A proline in a surface loop sits in the middle of the site that this nanobody covers on the protein component of ribonuclease P from Candidatus Uhrbacteria. Around it lie the end of a helix and several other loops. All structures and effects described here come from computation, with no experiment behind them.

Target, possibly one domain of the protein: MRVSFLYYRVMLPYDYRLKKETDIKKLFSKGKGVFDTKVGTKIRKNGLGQTRFVIVVGVKVHKRAFRRNRIRRRVRAILEEHLSHIAPDYDVAIIARPEALTASYKELEVSVLSALKKVGVLDDVPRL

Starting nanobody: EVQLVESGGGLVQAGGSLRLSCVASGITISNHKLAWYRQPPGNERDWVATIYERRTWYADSVKGRFTVSRDNAKNTLYLQMNSLEPEDTATYYCWDELTMIWGQGTLVTVSS

Modelled complex:
Amino acid sequence: MRVSFLYYRVMLPYDYRLKKETDIKKLFSKGKGVFDTKVGTKIRKNGLGQTRFVIVVGVKVHKRAFRRNRIRRRVRAILEEHLSHIAPDYDVAIIARPEALTASYKELEVSVLSALKKVGVLDDVPRL
Amino acid sequence: EVQLVESGGGLVQAGGSLRLSCVASGITISNHKLAWYRQPPGNERDWVATIYERRTWYADSVKGRFTVSRDNAKNTLYLQMNSLEPEDTATYYCWDELTMIWGQGTLVTVSS
């Protein structure tokens, strides 16, 4: 038996979305950033003990909102699956690159997790 | 009914140590993401430390002085507080992220 994505979504204790414009501005102006193949990230400590996300998919990725929203939904699902393993206390932007448009779910997942590892909020878990 | 009960608070001089306990009943917490928060008098509740599996995270203000741990056999979360400072004075709460349940809190007073 394995824990499903639906279980984690239903059991999330709070709204993990970063929504306040002033907090988002601080993240982009003062945050630490890295790039990976499908996404870039920016992070900033928030002092709340709870990590919050904003997912940015700009028109440079695709002009049609339907296509951009598909990427957002996939990134959101990836983050929800892994939220328990992500360090608390950060505001995080996930910024889609054009390469995210044609990525498989698994390719996107690898890139998101790699970017989170590079920026220092996701550690490798020992095998076994 | 599910409960989290903190204990171990009290009055201590600056530089001293205390160990807080949070005993869970009605649930098994061994695979839960658990945290300590504190509320200084007249202030908002601040994050202190989090534990999930073998990983721990700390607020900058307590890093190096506080250690969060748990004993799954006793269904208990701990906070070891060393080198206490007057600014550590607060009511300390344990929190279970999965169930969103808070304990009642235990008061720590650090005198100068």

Numbering runs sequentially along each chain, without an antibody scheme, and every change is in the binder.

At the start, the binder's framework Trp47 and CDR2 residues Thr50 and Trp57 surround that proline, target Pro88. Lys33 in CDR1 hydrogen bonds to the backbone of target Ser84 and Ile86, and CDR3 rests against target Met11, Pro13 and Gln50.

## Design 1: position 97

With E97Y, the nanobody is expected to be a stronger binder. Glu97 in CDR3 lies against target Pro13, which offers its charge no partner, whereas Tyr97 hydrogen bonds to the backbone of target Gly49. The pose shifts, framework Tyr37 also bonds to that backbone, and Met100 leaves target Pro13. Glycine leaves its backbone accessible, which plausibly suits the tyrosines. This becomes the current lead.

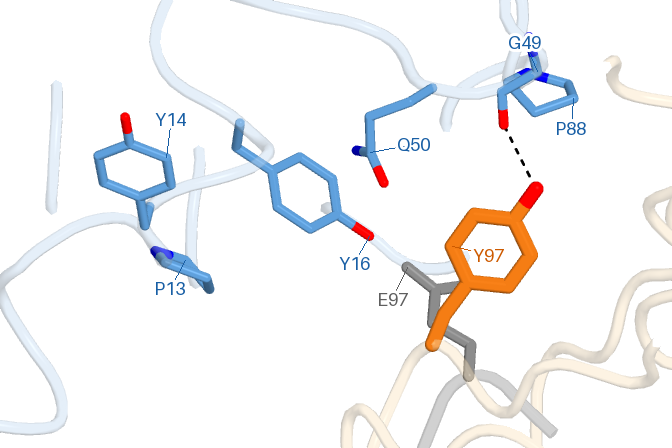
E97Y near target Pro13, Gly49 and Gln50, with the old side chain gray, the new one orange and target residues blue. Only one of the repeated predictions is pictured each time, with dashes for its possible hydrogen bonds; the text follows the consensus of the predictions, so the two can differ.

## Design 2: positions 33, 52, 57 and 97

K33N+Y52F+W57F+Y97F is predicted to be severely damaging. No reliable pose emerges, so only the old contacts offer clues. Asn33 may be too short to reach the backbone of target Ile86, and Phe97 lacks a hydroxyl for target Gly49. The rings lying on the target's 84–88 stretch change too, so no single culprit stands out.

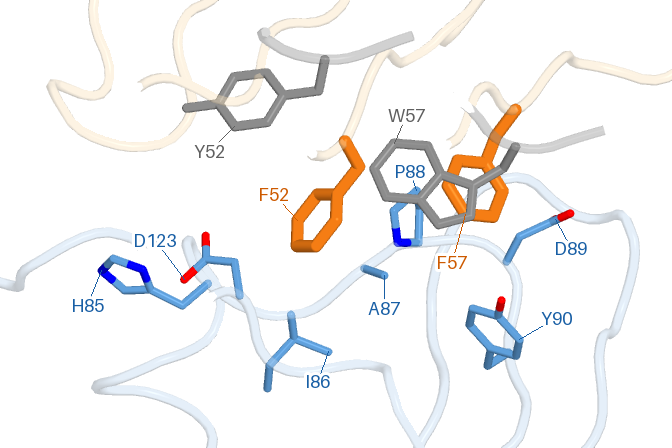
Y52F and W57F near target His85, Ala87, Pro88 and Asp123.

## Design 3: position 57

W57F alone is expected to give a much weaker binder. Phe57 still covers target Ala87 and Pro88, but the pose moves and binder Tyr37 loses its bond to target Gly49. A smaller ring with no polar group may seat CDR2 differently, though the contacts hardly explain so large a drop.

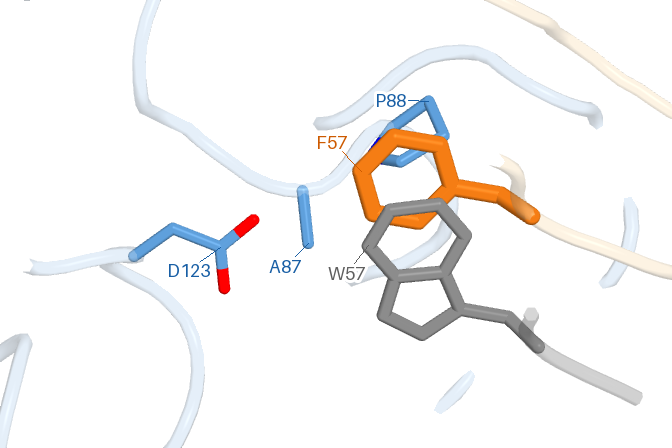
W57F beside target Ala87, Pro88 and Asp123.

## Design 4: positions 33, 54 and 55

Heavy damage is predicted for K33L+R54F+R55Y, and the complex cannot be modelled with confidence. Leucine cannot replace the hydrogen bond from Lys33 to target Ile86. In CDR2, Arg54 has no steady contact to lose, but Arg55 bonds to the backbone of target His85 and forms a salt bridge with target Asp123. Losing these polar links is a likely cause.

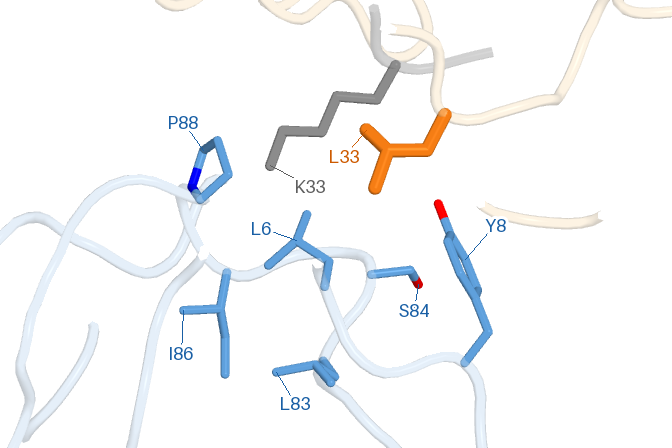
K33L near target Leu83, Ser84, Ile86 and Pro88.

## Design 5: positions 54, 97 and 100

R54W+Y97H+M100V is expected to be a weaker binder than the current lead. Trp54 finds target Val125 and Pro126, and Val100 meets target Pro13, but the shorter His97 only grazes target Gly49. In the shifted pose, the Tyr37 bond to that glycine and the Arg55 salt bridge to target Asp123 also disappear. The added nonpolar contact apparently does not make up for them.

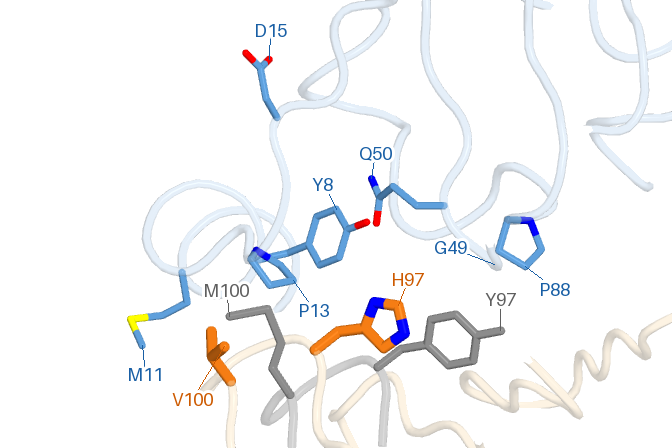
Y97H and M100V near target Pro13, Gly49 and Gln50.

## Design 6: positions 33, 52, 53 and 57

K33Q+Y52G+E53R+W57Y is predicted to be highly advantageous. Gln33 preserves the backbone bond to target Ile86, while Gly52 gives up the ring contact with target Ser84 and His85. Where Glu53 only brushed target His85, Arg53 lies against target Ser84 and forms a salt bridge with target Asp124. Tyr57 still covers target Ala87 and Pro88 and adds a hydrogen bond to target Asp123.

As the pose shifts, the backbones of Arg53, Arg54 and Arg55 also bond to target Asp123. Removing Tyr52 may let CDR2 close in on this acidic patch, which the charge reversal at 53 should suit, but the credit belongs to the set. All four changes enter the current lead.

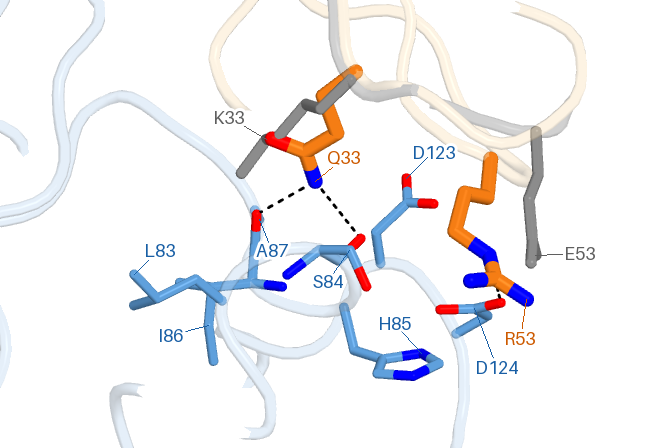
K33Q and E53R near target Ser84, Ile86, Asp123 and Asp124, with the old binder laid onto the new pose.

## Design 7: positions 50, 53, 97 and 101

A far weaker binder is expected from T50V+R53S+Y97T+I101V, which yields no dependable pose. Ser53 has no charge for target Asp124, and Thr97 probably falls short of target Gly49. Val50 also removes a hydroxyl beside target Pro88, while Ile101 in CDR3 has no steady contact to lose.

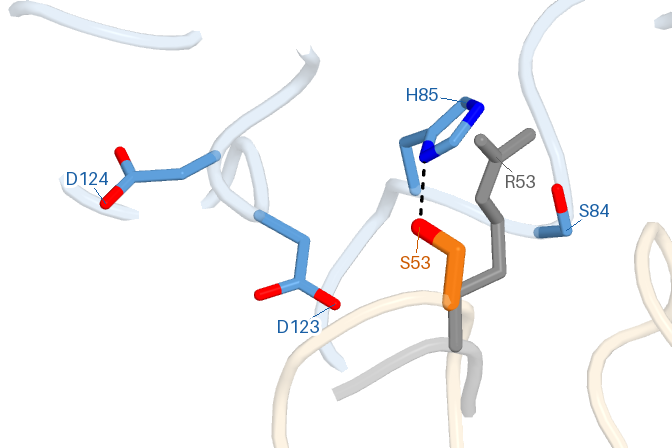
R53S near target Ser84, His85, Asp123 and Asp124.

## Design 8: positions 50, 55 and 97

T50V+R55K+Y97P is predicted to be very damaging, leaving the binding mode uncertain. Pro97 cannot donate a hydrogen bond to target Gly49 and may distort CDR3. The other changes, beside target Pro88, Leu122 and Asp123, are chemically milder, but their effects cannot be separated here.

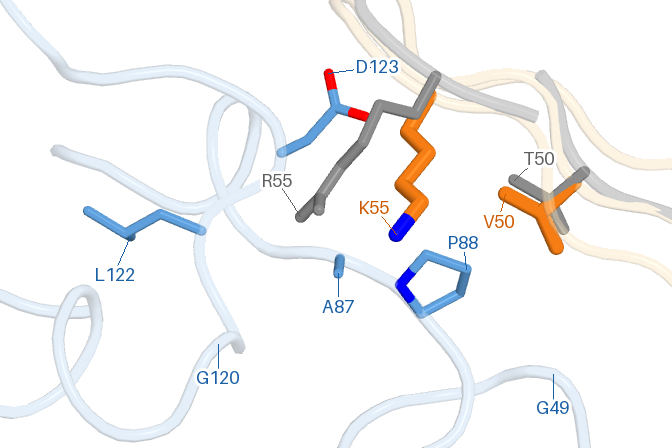
R55K and T50V near target Pro88, Leu122 and Asp123, with the variant laid onto the earlier design's pose.

## Design 9: positions 53, 57 and 100

R53Q+Y57Q+M100F is expected to be a much weaker binder, and no convincing complex appears. The glutamines can hydrogen bond, but they supply neither the charge for target Asp124 nor the ring over target Ala87 and Pro88. Phe100 replaces a flexible methionine that by now rests on target Pro13 and Tyr16, with unknown effect.

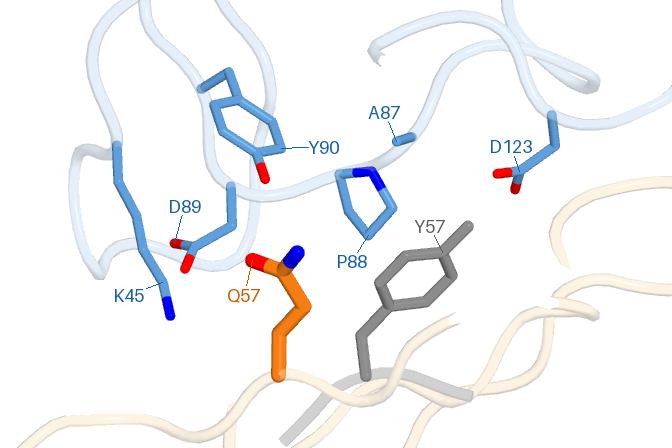
Y57Q near target Ala87, Pro88 and Asp123.

## Design 10: position 55

On its own, R55K is predicted to be tolerated, with about the same result as the current lead. The pose shifts, and Lys55 loses the bond to the backbone of target Leu122 but keeps its own backbone bond to target Asp123, which needs no guanidinium group. This points toward T50V, Y97P or the combination as the trouble in design 8. Arg55 stays.

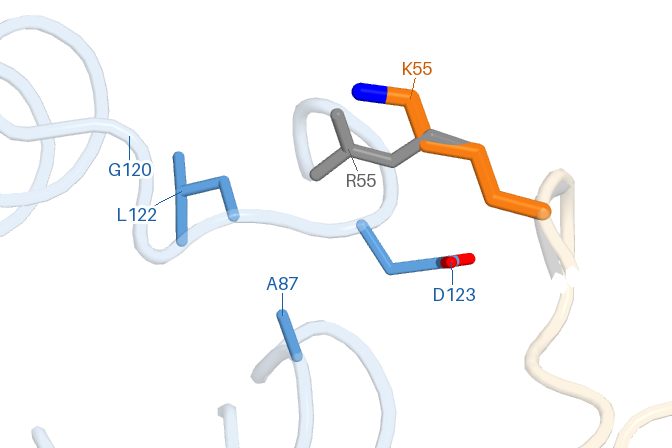
R55K beside target Leu122 and Asp123.

## Design 11: positions 53, 57 and 97

The prediction for R53S+Y57K+Y97R is severe damage, without a trustworthy pose. The salt bridge to target Asp124 is removed, along with the tyrosines that meet target Pro88, Asp123 and Gly49. Flexible positive side chains may be poor substitutes for those rings, even with an aspartate nearby.

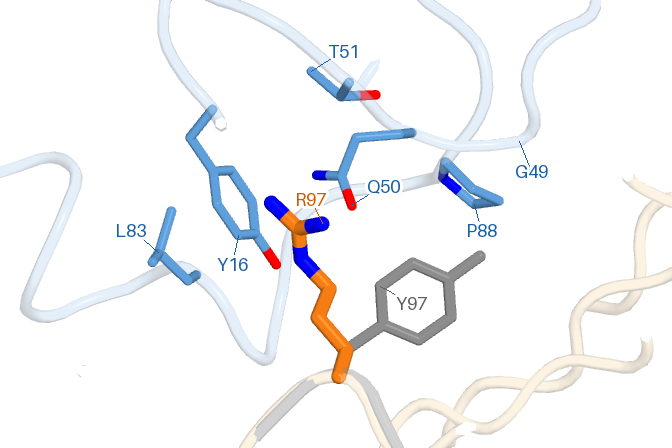
Y97R near target Gly49, Gln50 and Pro88, with the variant laid onto the earlier design's pose.

## Design 12: position 30

S30D is predicted to be tolerated, bringing no clear gain or loss. Neither residue at this CDR1 position holds a steady contact, which probably explains the indifference, although the pose moves and Arg55 rests less closely on target Asp123. The change is not kept.

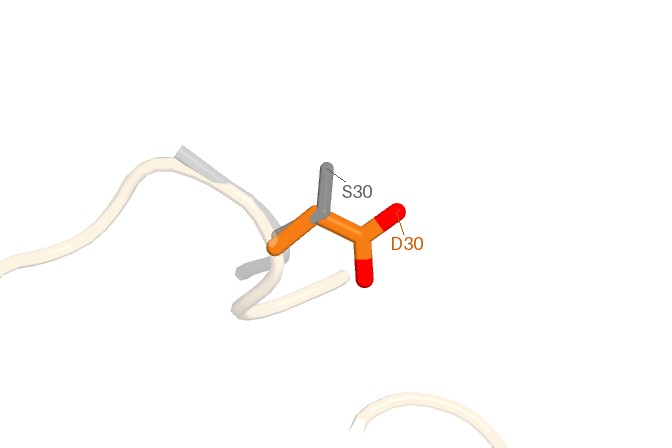
S30D, with no target residue close enough to be drawn.

## Design 13: positions 31, 99 and 100

N31D+T99F+M100R is expected to be a stronger binder. Position 31 in CDR1 and position 99 in CDR3 make no steady target contact before or after. Arg100 trades the methionine's contact with target Pro13 and Tyr16 for a salt bridge with target Asp15, and the adjusted pose brings Arg53 against target His85. The new charge pair is the likeliest explanation, though it is not tested alone. All three changes join the current lead.

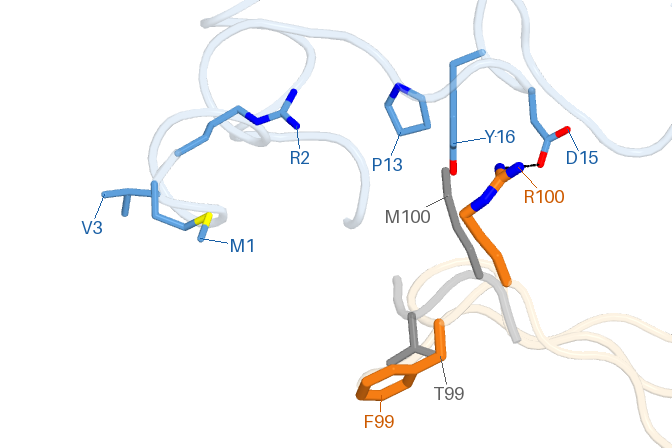
M100R and T99F near target Pro13, Asp15 and Tyr16.

## Design 14: positions 33, 53 and 57

Q33R+R53E+Y57W is predicted to be damaging. Arg33 bonds to the backbone of target Ser84 and Ile86 and gains a salt bridge with target Asp123. However, Glu53 loses steady contact, plausibly repelled by the aspartates. Trp57 keeps the ring contacts without the hydrogen bond to target Asp123, and the backbones of Arg54 and Arg55 release that residue as the pose shifts. One new salt bridge seems insufficient to replace this network.

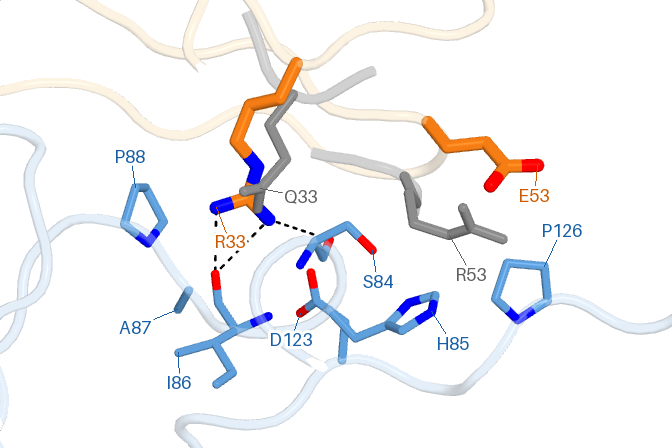
Q33R and R53E near target Ser84, Ile86 and Asp123.

## Design 15: positions 53, 55 and 100

With R53K+R55L+R100I, a much weaker binder is expected. Lys53 keeps the positive charge yet only skims target Asp123 and loses the salt bridge to target Asp124, while Arg54 lets go of both in the altered pose. Ile100 cannot pair with target Asp15 and scarcely reaches target Met11. Leu55 retains its contacts with target Asp123, so the other two changes look more suspect.

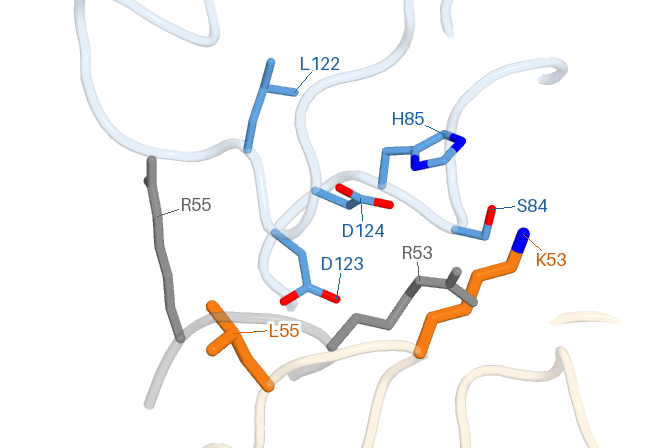
R53K and R55L near target His85, Asp123 and Asp124.

## Design 16: positions 50, 52, 53 and 57

T50F+G52P+R53N+Y57L is predicted to be highly damaging, and its placement on the target is unresolved. Phe50 may crowd target Pro88, and Pro52 restricts a formerly flexible backbone. Asn53 lacks the charge for target Asp124, and Leu57 has no hydroxyl for target Asp123. Any of these could contribute.

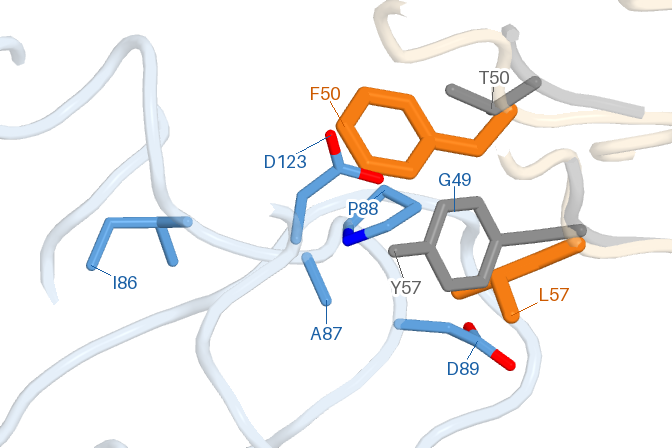
Y57L and T50F near target Ala87, Pro88 and Asp123, with the variant laid onto the earlier design's pose.

## Design 17: position 57

Y57N by itself is expected to make a far weaker binder. Asn57 touches target Pro88 but loses target Ala87 and Asp123. Arg53 also leaves target Ser84, Asp123 and Asp124, and its new bond to target His85 and an Arg55 salt bridge to target Asp123 do not compensate. The tyrosine therefore seems to help position its CDR2 neighbors.

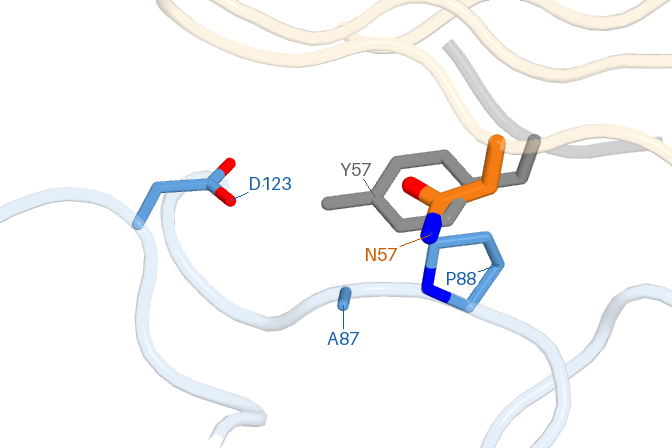
Y57N beside target Ala87, Pro88 and Asp123.

## What this target wants

The best overall is design 13, which carries N31D+K33Q+Y52G+E53R+W57Y+E97Y+T99F+M100R. Its interface is modelled with confidence, and it is expected to be a much stronger binder than the start.

Final nanobody: EVQLVESGGGLVQAGGSLRLSCVASGITISDHQLAWYRQPPGNERDWVATIGRRRTYYADSVKGRFTVSRDNAKNTLYLQMNSLEPEDTATYYCWDYLFRIWGQGTLVTVSS

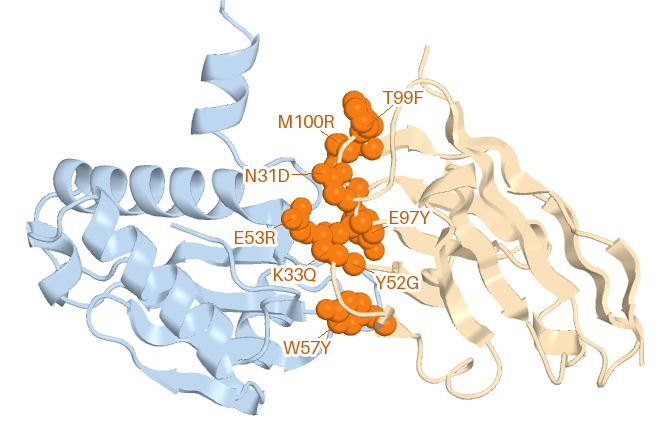
The final complex, with the target pale blue, the binder pale orange and side chains that differ from the start as orange spheres.

The predictions favor a binder that covers target Ala87 and Pro88 while engaging the neighboring aspartates. Tyrosine at binder position 57 does both, with Thr50 alongside. Arginine is favored at 53, facing target Asp124, with the backbone of 53–55 bonded to target Asp123 and glycine at 52 perhaps making room. Arg100 adds a charge partner for target Asp15.

Exposed target backbone calls for hydrogen bonding side chains: Gln33 for target Ile86, and Tyr97 and Tyr37 for target Gly49, with Trp47 lying against the same loop. Position 30 accepts aspartate and position 55 accepts lysine.

The single changes warn against phenylalanine or asparagine at 57 and glutamate at 97. Less directly, the combined changes argue against giving up Arg53, Tyr97 or Arg100, even where the replacement keeps the charge or other nonpolar contacts appear.